The starting design was a 113-residue nanobody against GrpB, a glutamate-rich protein from Bacillales. Structures and outcomes were all computed, so every statement about binding is a prediction drawn from a modeled interface. Residues are numbered sequentially along each chain, not by an antibody scheme.

Target sequence: MRRVEVKPYDEQWTLKFEDESNKLHDIFGPEIIEIHHIGSTSVNGLKAKPIIDIMPVVRDTNRIDEFNAAMILIGYELKGENGIIGRRYFQKGENNRNHHVHFYELGNPDIERHLAFRDYLRAHQDVVKKYGDLKEELSQLFPYDIASYIKGKEQLVLEIERKAVTWYKSFKNVD

Starting nanobody: QVQLQESGGGLVQPGGSLRLSCAASGTTFSGHVVGWYRQAPGKERELVASILSESNIQYAESVEGRFTISRDNVKNTLYLQMNSLKPEDTAMYYCRDFMNQSWGQGTQVTVSS

Here is the predicted structure of the unmutated complex.
């Protein structure tokens, strides 16, 4: 039974992303086109569970399977697609040092969805405060009930995502 | 604009009952975590009860077994049935929508002999 722990933003989260990003570059080399910090820990000022979400963009996700032994060696569990077609998902986190790695092939629309969400929040501190405060309150209401925690924030997450995608597309017309 | 309006407070003798209502406009309670807080004079506002769904309800230890929170999504109204009232339940009672971080103006409950 794990406690739902929502913490204030921690500047060390960026450093943890950078450290892990370097390991992934060493393993995958030219397979990685770009690598992004995503999710709540990538947003300055956002209260979050301390999970570092990492999104490497690659040319061919099927080639990622060739590196499974190297990923296991640095402590990852292999999750395959884990419910999202075209993803390779890895997670590491026995000691509250949780990292989640989401590999997507270049052109996958989920890349834009993740980046839009992140970039929208980075640009809208009023939304960051609202979302962070909701998560903190829900973690206090449902300290051992992750399902209720997730359900309680669901409508706000969907609202933010919808606004973020619309906002993000407005910049594509300028570029 | 989100507005929350509490009603149903009043003066009651110990052991009595009251039913509080909170009507919402400018938002819908469906899918939101909503709840009741109370604040006695000179004390901090404290959570009394919250509801996400009929299967996900939380109560403060001091009111468990005596108070019942419920919601009518058709009427967009939150309720608090308060039974076996005690003098220590005397407080201003506030409705809160956690999603909007909204408060009502409060309704006074006074329990005295």
């Amino acid at each position: 039974m794990r406690r739902v722990e929502v913490k204030p933003y921690d500047e060390q989260w960026t450093l943890k992303f950078e450290d892990e990003s370097n390991k992934l570059h060493d393993i995958f080399g030219p397979e990685i086109i770009e690598i992004h910090h995503i999710g709540s820990t990538s947003v300055n000022g956002l209260k979050a569970k301390p999970i570092i979400d990492i999104m490497p963009v690659v040319r061919d996700t099927n080639r990622i399977d060739e590196f499974n032994a190297a990923m296991i060696l640095i402590g990852y569990e292999l999750k395959g697609e884990n419910g999202i077609i075209g993803r390779r998902y890895f997670q590491k986190g026995e000691n509250n040092r949780n990292h989640h790695v989401h590999f997507y092939e270049l052109g996958n629309p989920d890349i834009e969805r993740h980046l839009a969400f992140r970039d929208y929040l980075r640009a809208h501190q009023d939304v960051v405060k609202k979302y962070g405060d909701l998560k903190e309150e829900l973690s206090q209401l449902f300290p051992y009930d992750i399902a209720s925690y997730i359900k309680g924030k669901e409508q706000l997450v969907l609202e933010i995502e919808r606004k973020a995608v619309t906002w993000y597309k407005s910049f594509k017309n300028v570029d | 604009q989100v507005q929350l309006q509490e009603s149903g407070g009043g003066l009651v003798q110990p052991g009595g009952s009251l039913r509080l209502s909170c009507a919402a406009s400018g938002t819908t309670f469906s899918g939101h975590v909503v709840g009741w807080y109370r604040q006695a004079p000179g004390k901090e506002r404290e959570l009394v009860a919250s509801i996400l769904s009929e299967s996900n309800i939380q109560y403060a230890e001091s009111v468990e077994g005596r108070f019942t929170i419920s919601r009518d999504n058709v009427k967009n109204t939150l309720y608090l049935q308060m039974n076996s009232l005690k003098p220590e339940d005397t407080a201003m009672y506030y409705c809160r929508d956690f999603m909007n971080q909204s408060w009502g103006q409060g309704t006074q409950v006074t329990v005295s002999s």

The nanobody sat on a largely helical surface of the target. In CDR1, the backbone of Ser30 hydrogen-bonded to target Gln155, and Val33 rested on target Leu138. In CDR2, Leu52 lay against target Phe142, Ser148 and Lys151, while Asn56 hydrogen-bonded to target Ser148. CDR3 supplied a salt bridge from Arg96 to target Glu137, along with contacts from Phe98, Met99 and Gln101. Each design added one mutation to the baseline, the best nanobody up to that point.

The first design, Ser50Leu, replaced a CDR2 serine that only grazed target Leu141. Predicted affinity was lower. The model could not place the variant reliably, so no new contacts could be assigned. There may have been too little room for leucine, despite the hydrophobic neighbor.

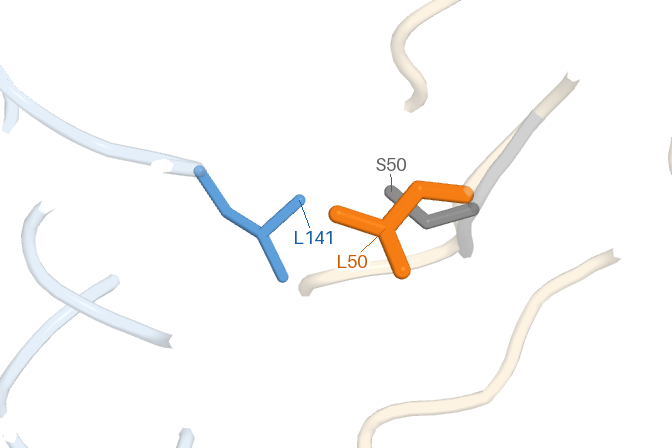
Ser50Leu, overlaid on the baseline pose near target Leu141, with the old side chain in gray, the new one in orange and target residues in blue. Only one of the repeated predictions is pictured each time, with dashes for its possible hydrogen bonds; the text goes by what most predictions agree on, which may be fewer bonds.

Gln101Leu changed a CDR3 residue that lay against target Lys130 and hydrogen-bonded to its backbone. This design was predicted to bind worse, and its position on the target was uncertain. Leucine cannot form side-chain hydrogen bonds and probably suited these charged surroundings poorly.

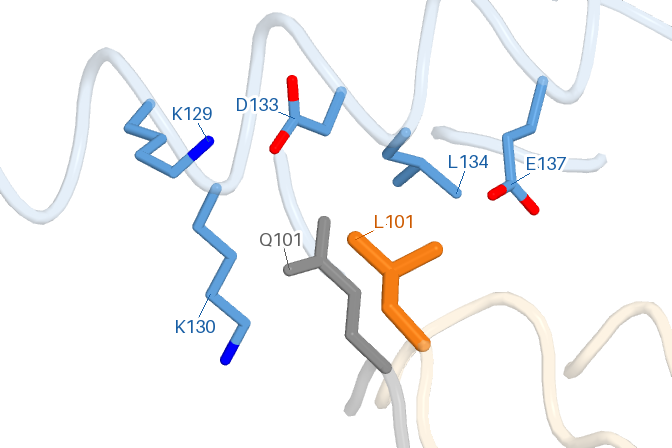
Gln101Leu with target Lys130, Asp133, Leu134 and Glu137.

Phe98, in CDR3, was packed against target Glu137 and Leu141 before its mutation to histidine. The predicted effect of Phe98His was positive, and the design became the baseline. Histidine kept both contacts and added a hydrogen bond to Glu137, while binder Gln101 shifted from target Lys130 to target Asp133. A smaller, less hydrophobic side chain may have fitted more easily beside the glutamate.

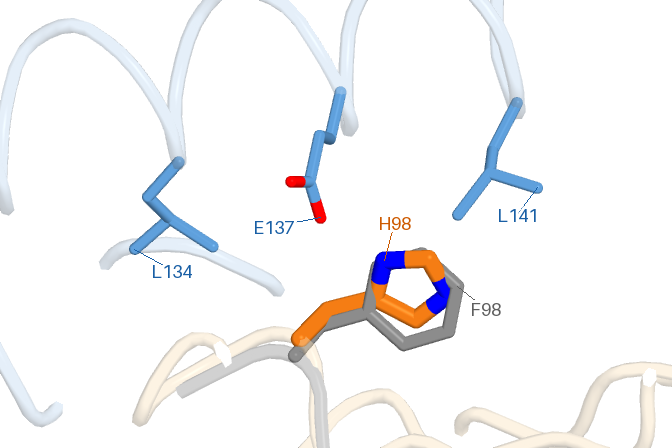
Phe98His with target Leu134, Glu137 and Leu141.

His98Arg exchanged that histidine, with its hydrogen bond to target Glu137 and its packing on Glu137 and Leu141, for a longer, positive side chain. Predicted affinity was much lower, and no dependable binding mode emerged. Although arginine can pair with glutamate, it may have crowded a site where binder Arg96 already did so.

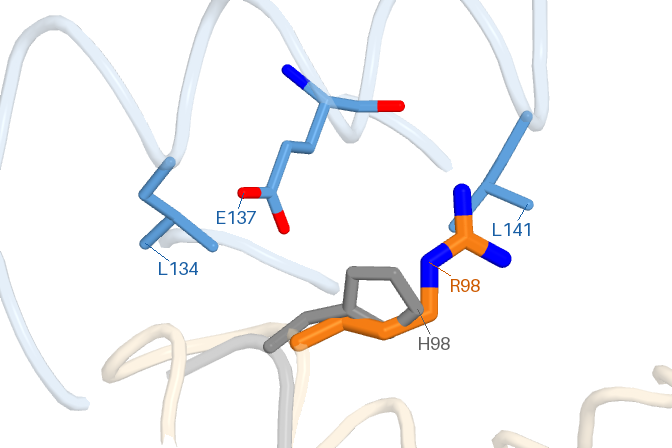
His98Arg, overlaid on the baseline pose, with target Leu134, Glu137 and Leu141.

In CDR2, Gln58Leu removed an amide that hydrogen-bonded to the backbone of target Leu141. The predicted effect was strongly negative. The complex was too uncertain to interpret, but a polar group may have been needed near that backbone, even beside hydrophobic side chains.

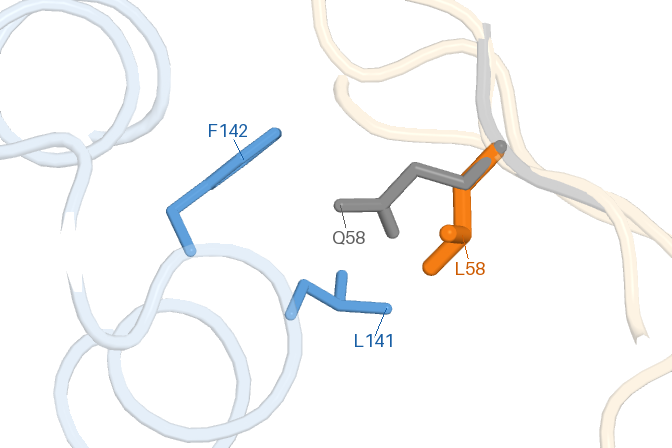
Gln58Leu, overlaid on the baseline pose, with target Leu141 and Phe142.

Gln101Ala shortened the glutamine that now rested on target Asp133. The design was predicted to bind worse. Alanine made no consistent contact with the target, although binder Ser30 recovered its backbone hydrogen bond to target Gln155. Together with the leucine result, this suggested that position 101 needed both reach and polarity.

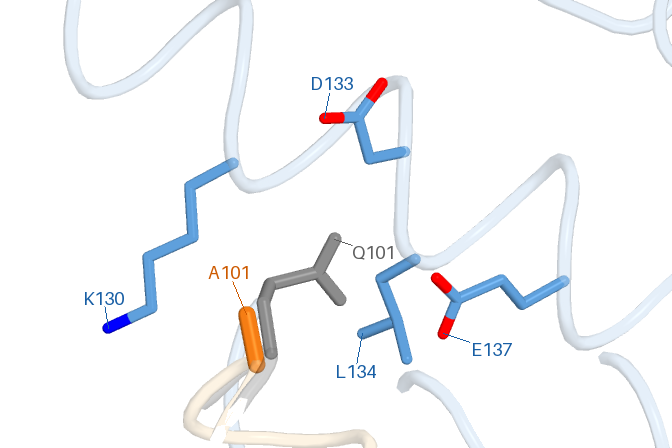
Gln101Ala with target Lys130, Asp133, Leu134 and Glu137.

Asn56 touched target Phe142 and hydrogen-bonded to target Ser148, and Asn56Asp gave it a negative charge with little change in shape. Predicted affinity was far lower, with no well-defined complex. Repulsion from nearby target Asp145, or the cost of partly burying a charge, could account for this.

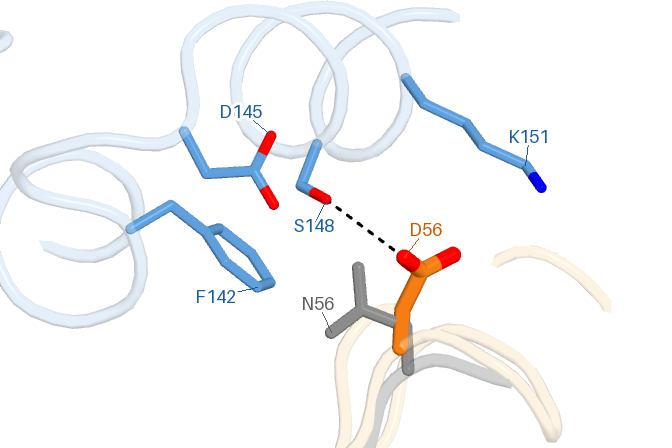
Asn56Asp with target Phe142, Asp145, Ser148 and Lys151.

His32Arg altered a CDR1 residue in marginal contact with target Gln155. Predicted affinity was essentially unchanged, so the baseline was retained. Arginine hydrogen-bonded to Gln155, as did the backbone of binder Ser30, and binder Val33 gained contact with target Phe142. These additions did not explain the neutral result, though exposed hydrogen bonds often contribute little because they compete with water.

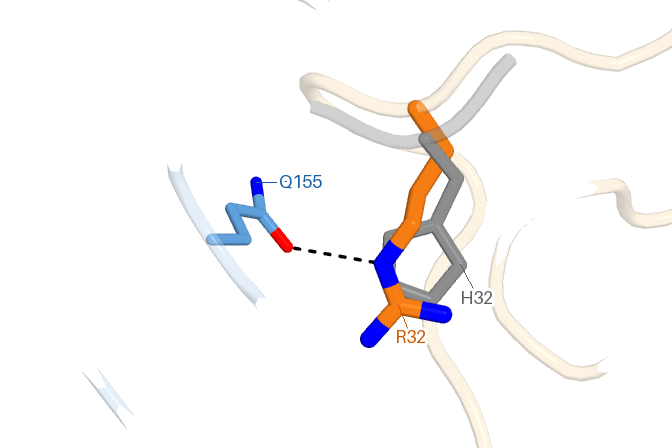
His32Arg with target Gln155.

Ser30Lys lengthened another CDR1 side chain, one that only brushed target Gln155 in the baseline. The predicted effect was neutral. Lysine stayed just as peripheral, which suggested that this side chain mostly faced solvent.

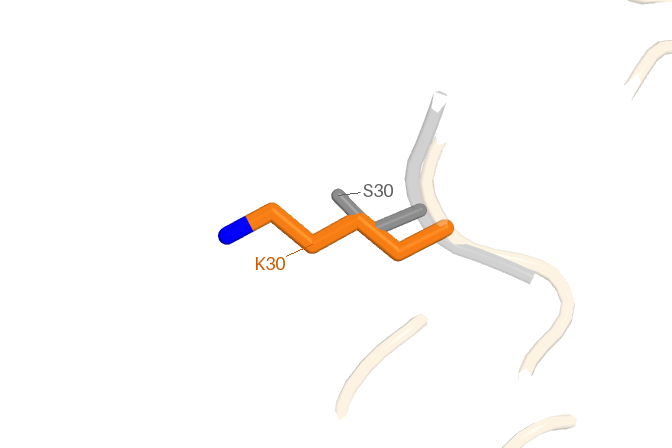
Ser30Lys, with no target residue near enough to be drawn.

His32Tyr placed a larger ring where histidine skimmed target Gln155. The design was predicted to bind about as well as the baseline. Tyrosine made similarly faint contact, and position 32 appeared tolerant of quite different side chains.

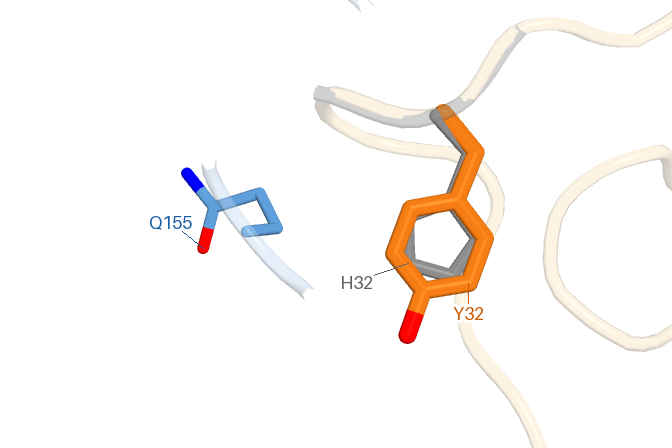
His32Tyr with target Gln155.

Met99 in CDR3 lay against target Leu134, Gln155 and Leu156, and Met99Ser made it small and polar. The predicted effect was large and negative. The model no longer settled on a clear pose, probably because serine could not cover the hydrophobic patch formed by the leucines.

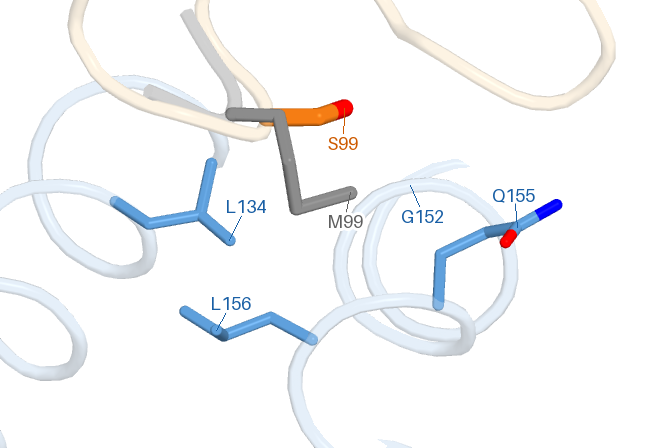
Met99Ser with target Leu134, Gly152, Gln155 and Leu156.

Gly31Phe added an aromatic ring to a CDR1 position that made minimal contact with target Gln155. Predicted affinity was lower. The ring did pack against Gln155, so the contacts offered no explanation. The loop may have depended on the backbone freedom of glycine.

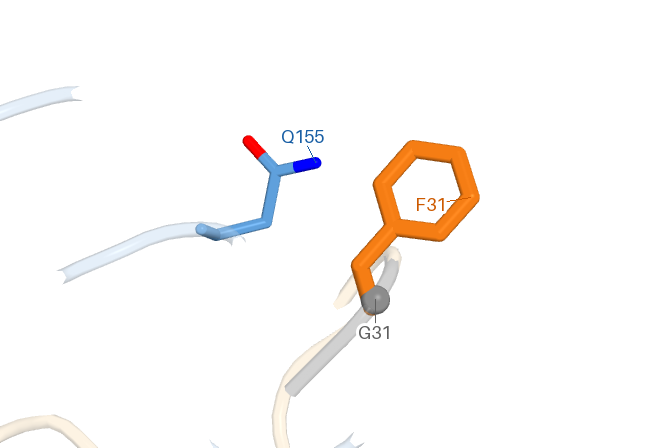
Gly31Phe with target Gln155.

Gln101Glu converted the amide resting on target Asp133 into a carboxylate. The predicted effect was negative. The glutamate sat close to Asp133, where like charges probably repelled. Length and polarity therefore seemed insufficient here if the side chain was acidic.

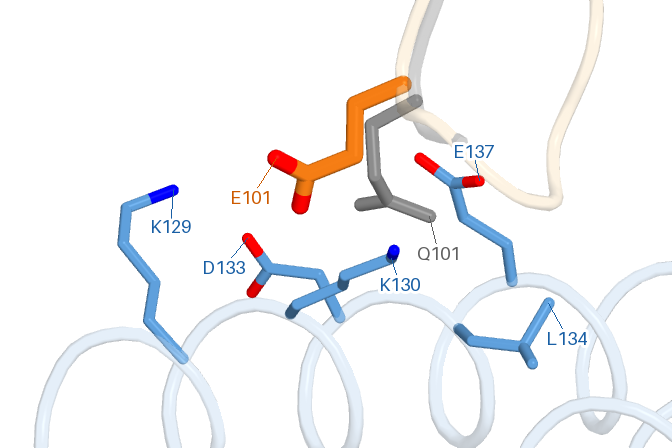
Gln101Glu with target Lys130, Asp133, Leu134 and Glu137.

Asn56Lys put a positive charge in place of the asparagine that contacted target Phe142 and hydrogen-bonded to target Ser148. This design was predicted to bind much worse and could not be positioned with confidence. Since both charges had now fared poorly, repulsion from target Asp145 could not be the whole explanation. The site more likely disfavored charge in general, with lysine's length a possible further cost.

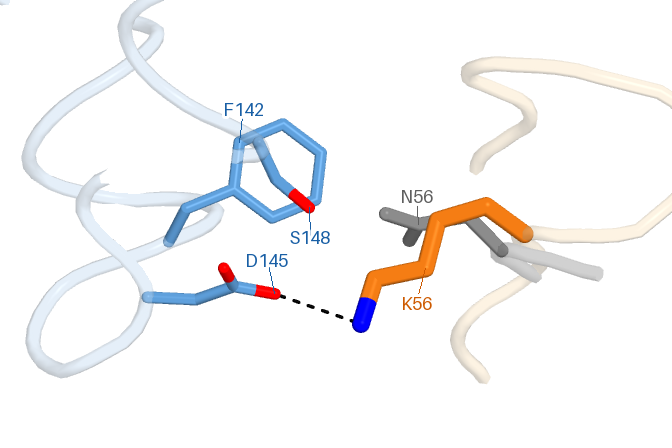
Asn56Lys with target Phe142, Asp145 and Ser148.

His98Ala removed the ring that hydrogen-bonded to target Glu137 and packed on both Glu137 and Leu141. Predicted affinity was higher, and the mutation was carried forward alongside the otherwise original sequence. Alanine retained only the packing against Glu137, so the histidine hydrogen bond had been dispensable. The ranking of alanine above histidine, with phenylalanine and arginine below both, suggested that reducing bulk mattered more than adding contacts.

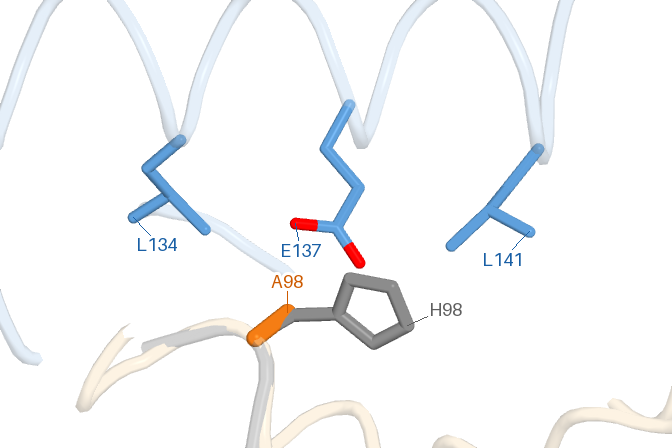
His98Ala with target Leu134, Glu137 and Leu141.

Asn56Ser shortened the residue that hydrogen-bonded to target Ser148. The design was predicted to bind better and became the baseline, now carrying Ser56 and Ala98. Serine preserved the bond to Ser148. Elsewhere, binder Gln101 traded a hydrogen bond to target Glu137 for one to the backbone of target Lys130, and binder Met99 lost contact with target Gln155. A compact, uncharged side chain may have let the nanobody settle more comfortably.

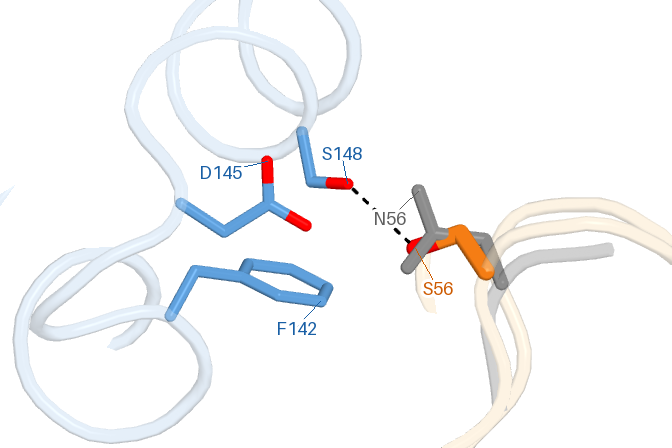
Asn56Ser with target Phe142, Asp145 and Ser148.

Arg96Leu replaced the CDR3 arginine that formed the salt bridge with target Glu137. The predicted effect was sharply negative, and the model gave no trustworthy arrangement of the complex. Leucine would leave the glutamate without its charged partner, so this pairing probably anchored the interface.

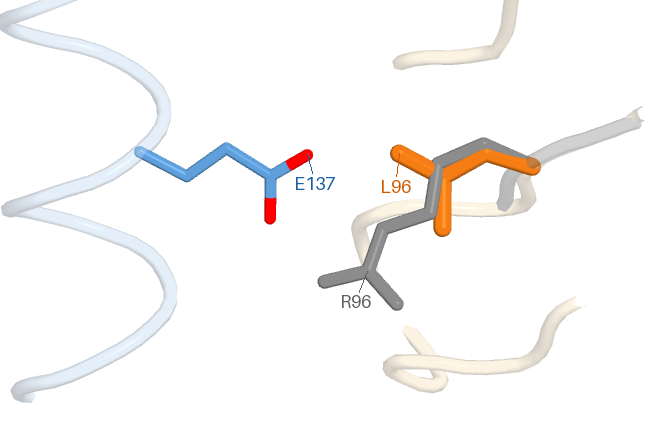
Arg96Leu, overlaid on the baseline pose, with target Glu137.

Met99Ile introduced a branched side chain where methionine now rested on target Leu156. Predicted affinity was higher, and the mutation was kept. Isoleucine packed against target Leu134 instead, while binder Ala98 lost its contact with target Glu137. Unlike serine, isoleucine preserved the hydrophobic character of the position, and its lower flexibility may have reduced the cost of ordering it on binding.

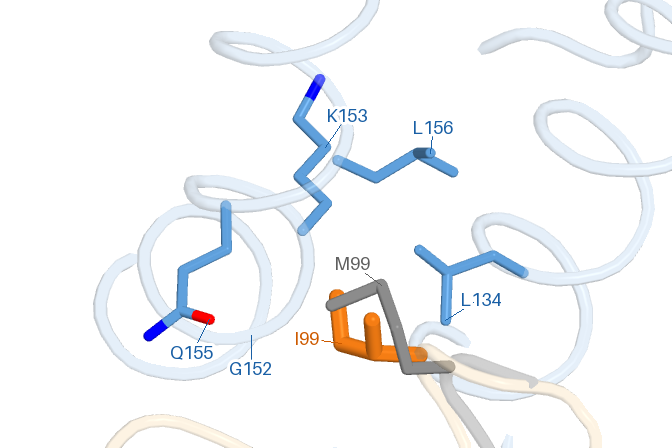
Met99Ile with target Leu134, Gly152, Gln155 and Leu156.

The best design overall was Asn56Ser/Phe98Ala/Met99Ile. It was predicted to bind far better than the starting nanobody, and its interface was modeled with confidence.

Final nanobody: QVQLQESGGGLVQPGGSLRLSCAASGTTFSGHVVGWYRQAPGKERELVASILSESSIQYAESVEGRFTISRDNVKNTLYLQMNSLKPEDTAMYYCRDAINQSWGQGTQVTVSS

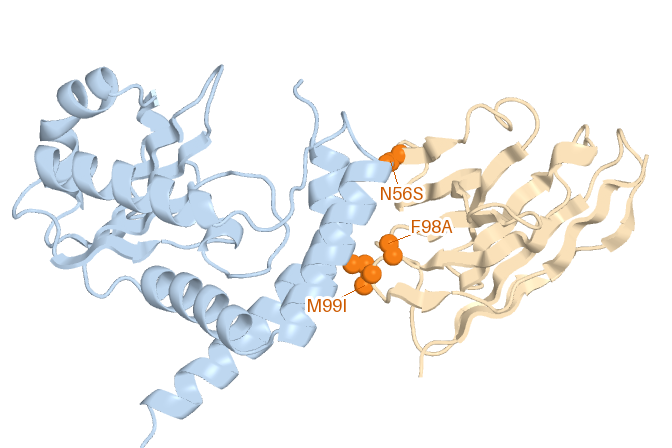
The final complex, with the target in pale blue, the binder in pale orange and the side chains that differ from the start as orange spheres.

For this target, the predictions favored a binder with Arg96 paired to target Glu137 and a hydrophobic residue at 99, with isoleucine on target Leu134 the best tested. They also favored a small side chain at 98 and a small, neutral hydrogen-bonding residue at 56, facing target Ser148. Glutamine was preferred at 101, where it finally bonded to the backbone of target Lys130, and over leucine at 58, where it finally packed on target Phe142. Binder Val33, Leu47 and Leu52 were never varied, but they supplied packing against target Leu138 and Phe142, Leu141, and Ser148 and Lys151, respectively. Binder positions 30 and 32 hydrogen-bonded to target Gln155 in the final model, yet tolerated the mutations tried.

The predictions disfavored added bulk at binder positions 31, 50 and 98, either charge at 56, an acid at 101 and a small polar residue at 99. They also disfavored leucine in place of the polar side chains at 58, 96 and 101. Overall, they favored compact side chains around a preserved salt bridge and hydrophobic patch, and extra contacts alone did not reliably raise predicted affinity.